Researcher: The target is a DUF1993 domain-containing protein from Hyphomicrobiales, or possibly one domain of it. Its sequence is MSFSVYDITVPVMVHGLNVMDDYLDDAQALERSKGFEPGRVLGERLAPDMLTFGEQFSVSCNKVEAHMAKLMQHDPPTPRNTPMVYPALKGRLLETRGFLQNVQLDEIAGAQSHTYELTPPIVRGWFGGDDYIRHLVLPDFFFHISIAHAILRRLGAKIGKRNYLGNLTQQSGGDYS

The binder is an antibody Fv, starting as VH: QVQLVQSGAEVKKPGSSVKVSCKASGGSISESPISWVRQAPGQGLEWMGWIFDLSESTNYAQKFQGRVIITADESSNTAYMELNSLKSEDTAVYYCAKSNLSLDPQGKPSLSFVLAIWGQGTMVTVSS VL: DIVLTQTPLSLPVSLGDQASISCRSSQSLLTFNGNSFLHWYLQKPGQSPKLLIYKTSNRASGVPDRFSGSGSGTDFTLKISRVEAEDLGVYFCSQRYQYYPMTFGAGTKLELK

Here is the predicted structure of the unmutated complex.
Amino acid sequence: MSFSVYDITVPVMVHGLNVMDDYLDDAQALERSKGFEPGRVLGERLAPDMLTFGEQFSVSCNKVEAHMAKLMQHDPPTPRNTPMVYPALKGRLLETRGFLQNVQLDEIAGAQSHTYELTPPIVRGWFGGDDYIRHLVLPDFFFHISIAHAILRRLGAKIGKRNYLGNLTQQSGGDYS
Amino acid sequence: QVQLVQSGAEVKKPGSSVKVSCKASGGSISESPISWVRQAPGQGLEWMGWIFDLSESTNYAQKFQGRVIITADESSNTAYMELNSLKSEDTAVYYCAKSNLSLDPQGKPSLSFVLAIWGQGTMVTVSS
Amino acid sequence: DIVLTQTPLSLPVSLGDQASISCRSSQSLLTFNGNSFLHWYLQKPGQSPKLLIYKTSNRASGVPDRFSGSGSGTDFTLKISRVEAEDLGVYFCSQRYQYYPMTFGAGTKLELK
């Protein structure tokens, strides 16, 4: 059985957003246990030229919307600057999960047969649909989750690869209301 | 139990503005989206836009873009809809409505955009 | 925009009748778990609309089991097994997809013969 474009995008990214939601909780717990000022972790970064912990979340959500818009042949939305406070980032994740859960199968069903134009700075050229997903969409999305994980880890959060892999005991994207 | 109570009826002249309030009790105005929906006399329902105050996100129907401003004030637990440059065809009952959240398989909340709780409506009449 | 077409626009009934209302979407509303995000509201005379059915077939809290929703993709049905006086009013179907505005059907007026 082969995976559809839907199967390898929507439930996969919903699962990743659930991990990110847990990482916001882990960040708040770390702030309490270390005596940090609330919100301190949101401003942490691994290098001066890298995005902050909080920005990883906003960029991830913006990328979900942009990549999915391309796959569904809609104009990508303007990237949003989510406020760098925990409630706003939680709200952004909630919106983005809702966006993915409302994706209509007919709008994405032919995406693997299209070509996707890319522009600098990433690459110049275009991809077939399967190469776009496996080499750009998914790696781009999971890069930001990995960096968020690494920032928490550096600051002493008690998390590991199991947290990054998320809850593997349930069906991703199940039908729940 | 969450309830939405709207401000009272208004009579306005063409070209003016109206600002309708929607106060929540028994729950937070900011924890889920608030939509504004209008109904002209004898007509169906027309969605105007929504606000999700938690993430400071708004979305307006294209028909109202540039004329409508939807805001929320968490301290007073109240949402507002302001409609500018009023015309006679803006005569309608204006409703606020609050979405519920649903749970995914991992128990995480998600937006369903189901209008679960409605205010009582505010009649706005535009006449010269 | 996604257009929802309701039929009939007026449905005269006697109390105790079975009633059936159709809603057709201009494009499929089907999502990855077989769900379709199609909802039903009832507006009783002089009242605001109230949620009746969400996600095709789920009854909202307090809605009696004589109401049922069904369908998938583009074609949806609301059924009332035995109409009672409190069921009279206008029924609206509704949808929301992220690239299009929330839209409603034109409404079906359930009224006494």

Where does it sit?

Modeller: On a largely helical surface and its neighbouring loops. All structures and outcomes here come from calculation, with nothing measured. Numbering is sequential along each chain. Residues marked heavy or light are the binder's, and the rest are the target's. Each trial is compared with the parent, the best design so far.

Researcher: The first trial makes heavy P105Y, heavy Q106L and light Q27N. The proline grazes Q170, while heavy Q106 hydrogen-bonds to H15 and N18, and light Q27 to Q104 and E107. Does predicted binding survive intact?

Modeller: No, it weakens. The tyrosine reaches P11 and V14, but both glutamines' hydrogen bonds disappear, which may outweigh that gain.

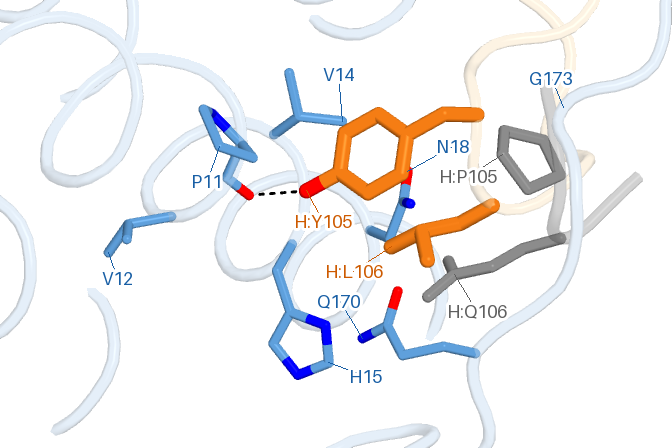
Heavy P105Y and Q106L near P11, V14, H15 and N18, with old side chains gray, new ones orange and target residues blue. Here and below, any dashes link polar atoms that lie close in one sampled model; the description keeps to bonds found in a majority of the models.

Researcher: Now heavy S102H and D104G, with light Y97R and Y99S. Heavy S102 has no steady partner, and heavy D104 hydrogen-bonds to N18. Light Y97 lies against N102, V103, Q104 and E107, and light Y99 against A69, M72, H74 and F99. Tighter or looser?

Modeller: Neither, really, in the prediction, so the parent stays. The arginine forms salt bridges with D106 and E107, and the histidine meets S177. The glycine loses the N18 bond, and the serine trades broad packing for a hydrogen bond to H74. Gains and losses may cancel.

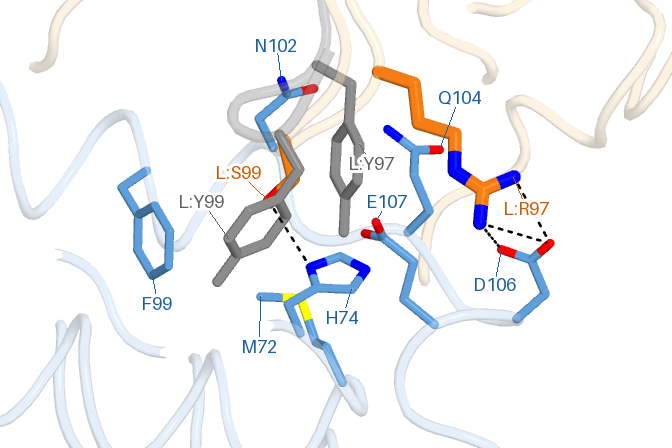
Light Y97R and Y99S beside M72, H74, D106 and E107.

Researcher: Heavy S55, in CDR-H2, rests on G91 and hydrogen-bonds to E95. Could heavy S55G cost the binder some grip?

Modeller: Yes, the predicted grip loosens sharply, and no reliable pose emerges. Glycine lacks the hydroxyl that suits a carboxylate and makes the loop more flexible. Either could be responsible.

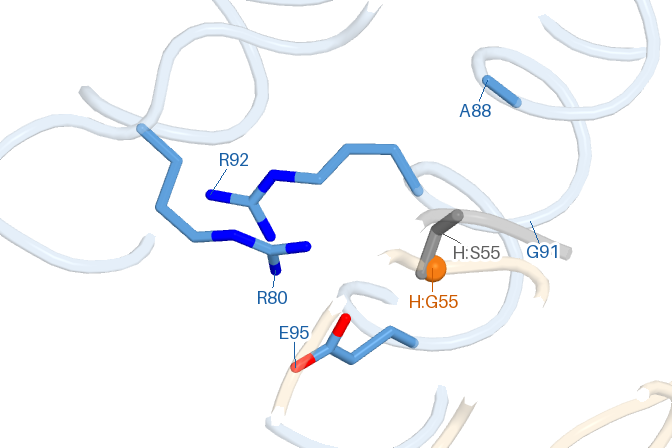
Heavy S55G beside G91 and E95.

Researcher: Take heavy S57T and L111Y, with light L29I and Y54R. Heavy S57 hydrogen-bonds to R80 and E95, and heavy L111 sits on L94 and E95. Light L29 brushes Q104, and light Y54, in the framework, has no steady contact. Which way does affinity move?

Modeller: Steeply downward, as predicted, with the placement uncertain. Tyrosine might crowd the helix where leucine fits, but the four swaps cannot be separated.

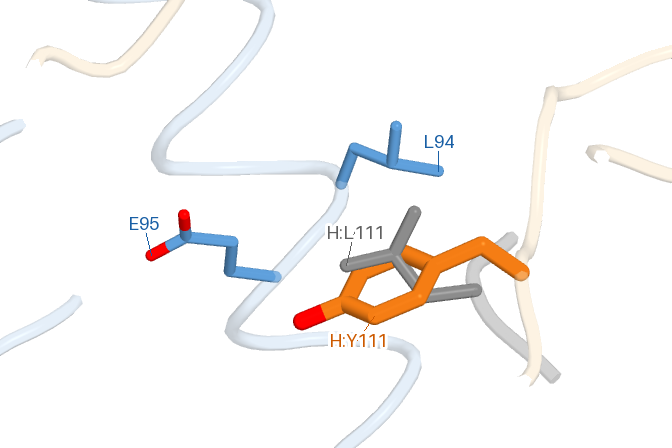
Heavy L111Y beside L94 and E95.

Researcher: Heavy L54 covers P87 and G91, heavy S55 bonds to E95, and heavy E56 touches P83. Would heavy L54V, S55G and E56Y together bind any differently from the parent?

Modeller: Yes, far more weakly by prediction, without a trustworthy pose. Heavy S55G does that alone, so this says little about its companions.

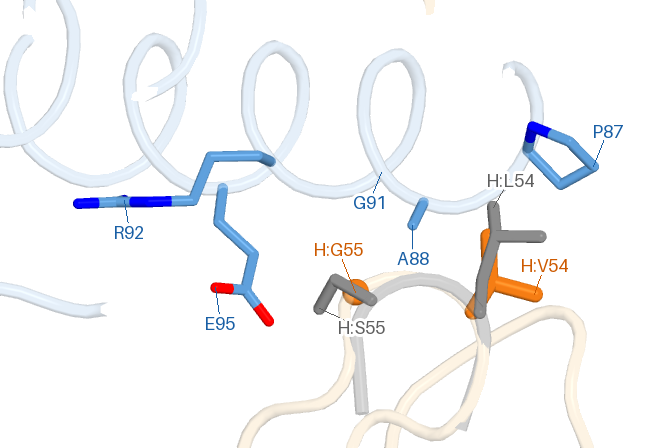
Heavy S55G and L54V beside P87, G91 and E95.

Researcher: Consider light Y54F, Y99K and Y100V. Light Y54 is unengaged, light Y99 fills the patch around M72 and F99 and bonds to the A69 backbone, and light Y100 skims H74 and E107. Better or worse?

Modeller: Much worse, apparently, and the model cannot place the binder confidently. A charge may suit that largely nonpolar patch poorly. Losing the light Y99 ring is probably not the whole explanation, since the earlier set with serine there holds level.

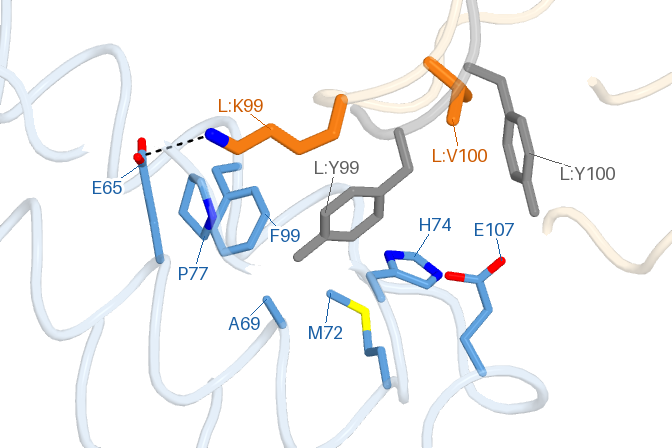
Light Y99K and Y100V near A69, M72, H74 and F99.

Researcher: Both heavy S55 and S57 bond to E95, and heavy K108 forms salt bridges with D21 and D22. Does binding survive heavy S55G, S57R and K108G intact?

Modeller: No, it is predicted to weaken greatly, with no dependable pose. Glycine cannot make those salt bridges, though heavy S55G could again account for the result.

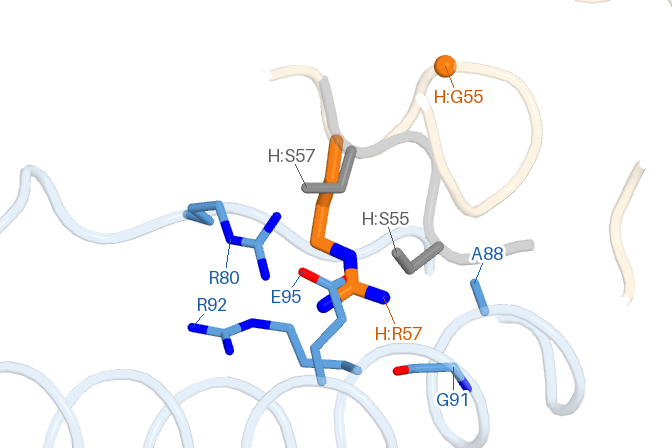
Heavy S57R and S55G near R80 and E95, overlaid on the earlier design's pose.

Researcher: Heavy S110, in CDR-H3, hydrogen-bonds to Q101. Tighter or looser after heavy S110V?

Modeller: Looser, the prediction says. Valine loses the bond and only grazes L94, R97, G98 and Q101. Its branched side chain probably fits poorly so near the helix and offers little in exchange.

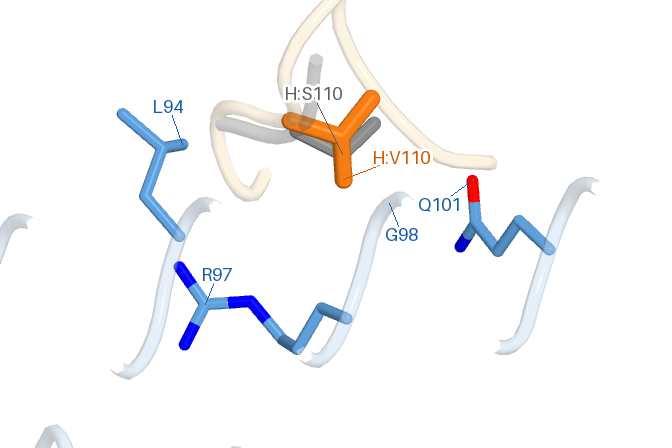
Heavy S110V beside L94, R97, G98 and Q101.

Researcher: Light Y97, in CDR-L3, spans N102, V103, Q104 and E107. Could light Y97S cost some grip?

Modeller: No, the predicted grip tightens, and this becomes the parent. Serine hardly reaches Q104, but light Q98 now meets N102 and heavy P105 meets S172. Perhaps removing the ring lets the loops settle, though the contacts don't fully explain the gain.

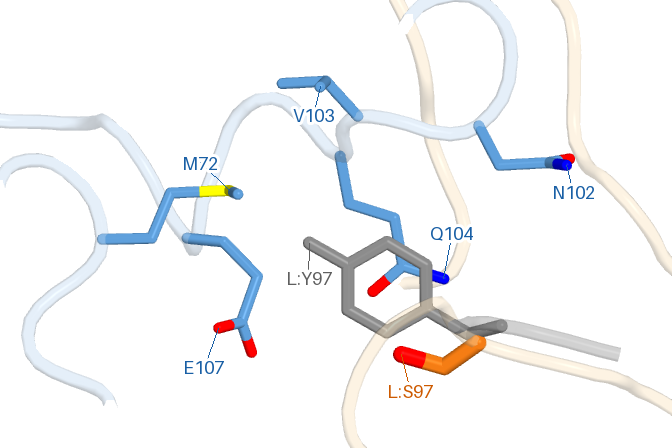
Light Y97S beside N102, V103, Q104 and E107.

Researcher: Next come heavy D104V, heavy S110A and light S97R. The aspartate bonds to N18, heavy S110 touches R97 and bonds to Q101, and light S97 brushes Q104. Which way does affinity move?

Modeller: Upward, as modelled, and all three carry forward. Valine nestles against V14, R97 and Q101, alanine stays on R97, and arginine pairs with the acidic D106 and E107. Heavy L103 and P105 gain backbone hydrogen bonds to Q101 and N18. Nonpolar packing and matched charges plausibly help, but no swap earns sole credit. The heavy S110 hydroxyl looks dispensable here, which points to shape as valine's problem at that position.

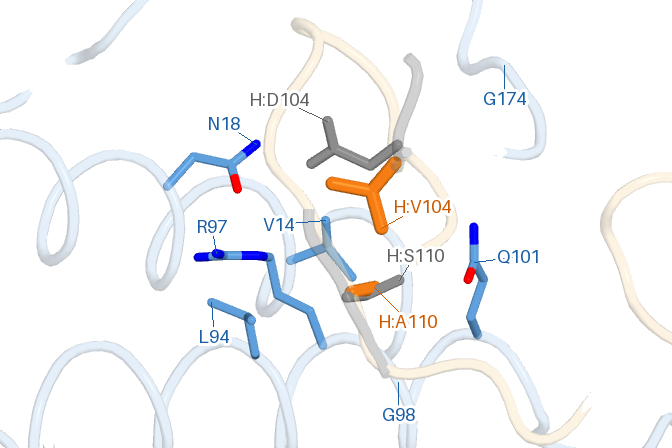
Heavy D104V and S110A near V14, N18, R97 and Q101.

Researcher: Light F37 only skims Q101 and N102 in this parent. Would light F37L bind any differently?

Modeller: No, essentially no differently in the prediction, so it is not kept. Leucine rests on N102, and light Q98 gains a hydrogen bond there. The position seems not to need a ring.

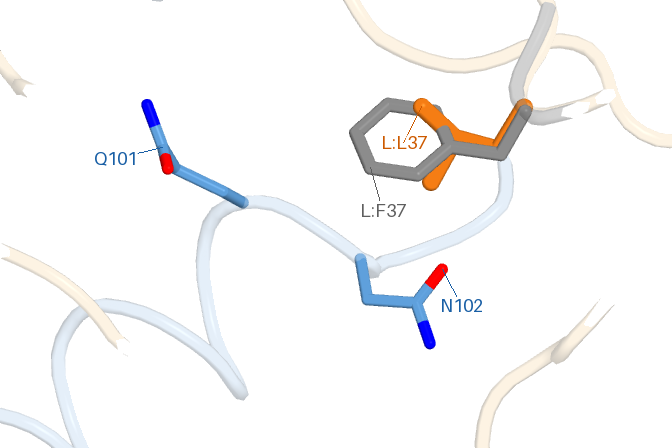
Light F37L beside Q101 and N102.

Researcher: Now heavy Q106G and P109K, with light F32Y and Q98Y. Heavy Q106 bonds to N18 and the N167 backbone, while heavy P109 touches L94 and bonds through its backbone to R97. Light F32 lies on Y6, and light Q98 on F99 and N102. Better or worse?

Modeller: Better, by prediction, and all four enter the parent. Light Y32 keeps Y6 and adds a hydrogen bond to D7, as its hydroxyl allows. Light Y98 lies on F99, with a backbone bond to N102. Heavy K109 keeps the R97 bond and reaches Y176. Together these may outweigh the bonds that glycine gives up.

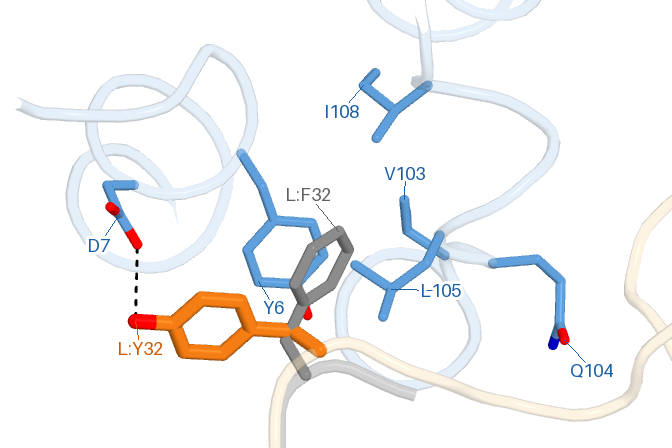
Light F32Y beside Y6 and D7.

Researcher: Take heavy F52Y, G107I and K108R, with light Y98R. Heavy F52 covers G91, L94 and E95, heavy G107 grazes Q171, heavy K108 pairs with D22, and light Y98 lies on F99. Does binding survive intact?

Modeller: No, predicted binding weakens severely. Heavy R108 keeps the lysine's contacts and light R98 still meets F99, but heavy Y52 retains only G91, and the isoleucine finds no steady partner. Heavy L101 also loses its backbone bond to Y176. The damage may lie in poorer helix packing and a disturbed CDR-H3.

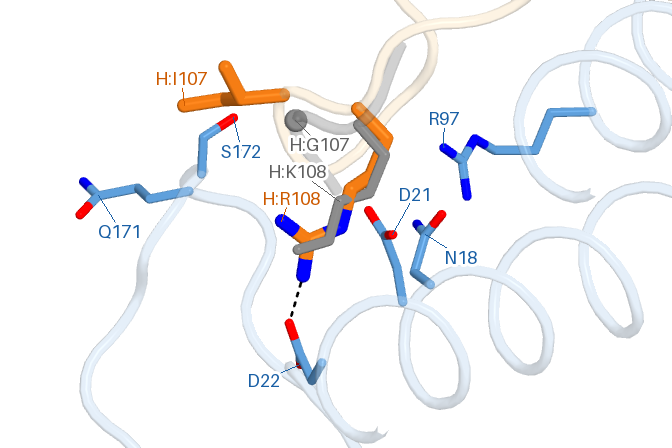
Heavy K108R and G107I near N18, D21, D22 and Q171.

Researcher: Then heavy V104F and P105F, with light F37M and Y54V. Heavy V104 sits against V14, R97 and Q101, and the heavy P105 backbone bonds to N18. Light F37 skims N102, and light Y54 now touches D175. Tighter or looser?

Modeller: Far looser, as computed. The new rings add contacts with L100, P11, V14 and Y176, and methionine barely reaches N102. However, light V54 loses D175, and heavy L101 and L103 lose backbone bonds to Y176 and Q101. The added bulk may push CDR-H3 out of position.

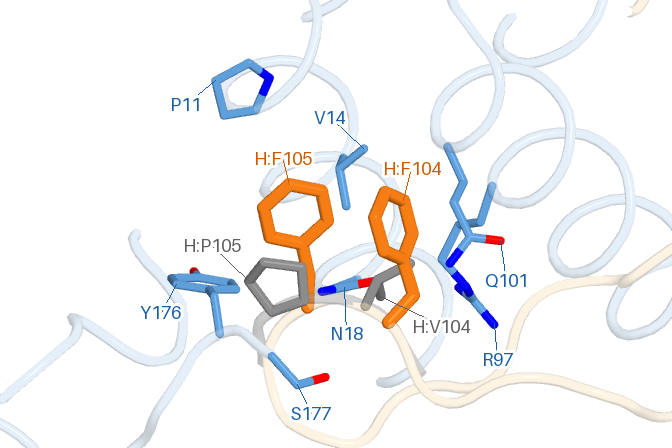
Heavy V104F and P105F near P11, V14, R97 and Y176.

Researcher: Consider heavy L54R, L101T and G106L, with light L29M. Heavy L54 covers P87 and G91, and heavy L101 pairs backbones with Y176. Heavy G106 brushes N18 and Q171, and light L29 brushes Q104. Could these cost some grip?

Modeller: Yes, the predicted grip loosens greatly. Arginine and methionine keep the old contacts, and heavy L106 reaches N167 and Q170. But threonine loses Y176, and heavy S102 and L103 lose D175 and G174. Release of the target's C-terminal tail is a plausible cause, though no single swap can be blamed.

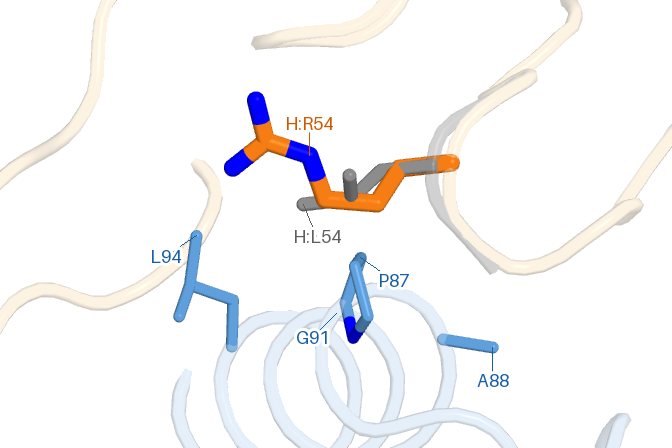
Heavy L54R beside P87 and G91.

Researcher: Which design comes out best overall?

Modeller: The one with heavy D104V, Q106G, P109K and S110A, and light F32Y, Y97R and Q98Y. Its modelled interface is confident, and it is predicted to bind far better than the start: VH: QVQLVQSGAEVKKPGSSVKVSCKASGGSISESPISWVRQAPGQGLEWMGWIFDLSESTNYAQKFQGRVIITADESSNTAYMELNSLKSEDTAVYYCAKSNLSLVPGGKKALSFVLAIWGQGTMVTVSS VL: DIVLTQTPLSLPVSLGDQASISCRSSQSLLTYNGNSFLHWYLQKPGQSPKLLIYKTSNRASGVPDRFSGSGSGTDFTLKISRVEAEDLGVYFCSQRRYYYPMTFGAGTKLELK

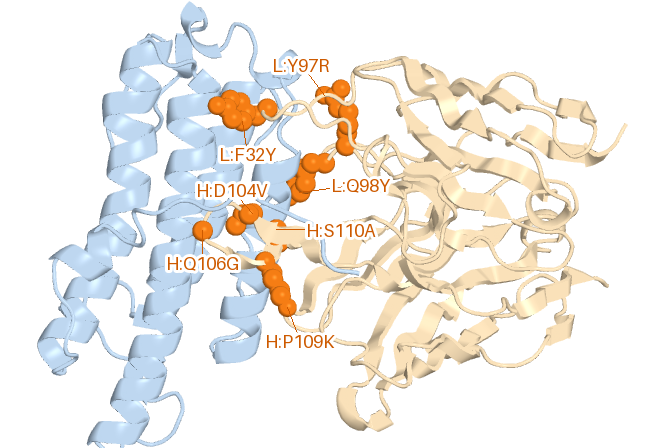
The final complex, with the target pale blue, the binder pale orange and the changed side chains as orange spheres.

Researcher: What does this target want from a binder?

Modeller: The predictions favor serine at heavy 55, facing E95, with nonpolar heavy F52, L54 and L111 along the same helix. In CDR-H3, they favor a compact hydrophobic residue at heavy 104, a small one at heavy 110, a positive charge at heavy 108 facing D22, and backbone pairing from heavy L101 and L103 to the tail. On the light chain, the best design offers tyrosine at 32 for Y6 and D7, arginine at 97 for D106 and E107, and tyrosines at 98 and 99 around F99. Many of these preferences rest on grouped swaps.

The clearest things to avoid are glycine at heavy 55 and valine at heavy 110, while the original tyrosine at light 97 fares worse than serine. More tentatively, avoid large rings at heavy 104 and 105 and leucine at heavy 106, since extra contacts appear to be a poor trade for lost hydrogen bonds.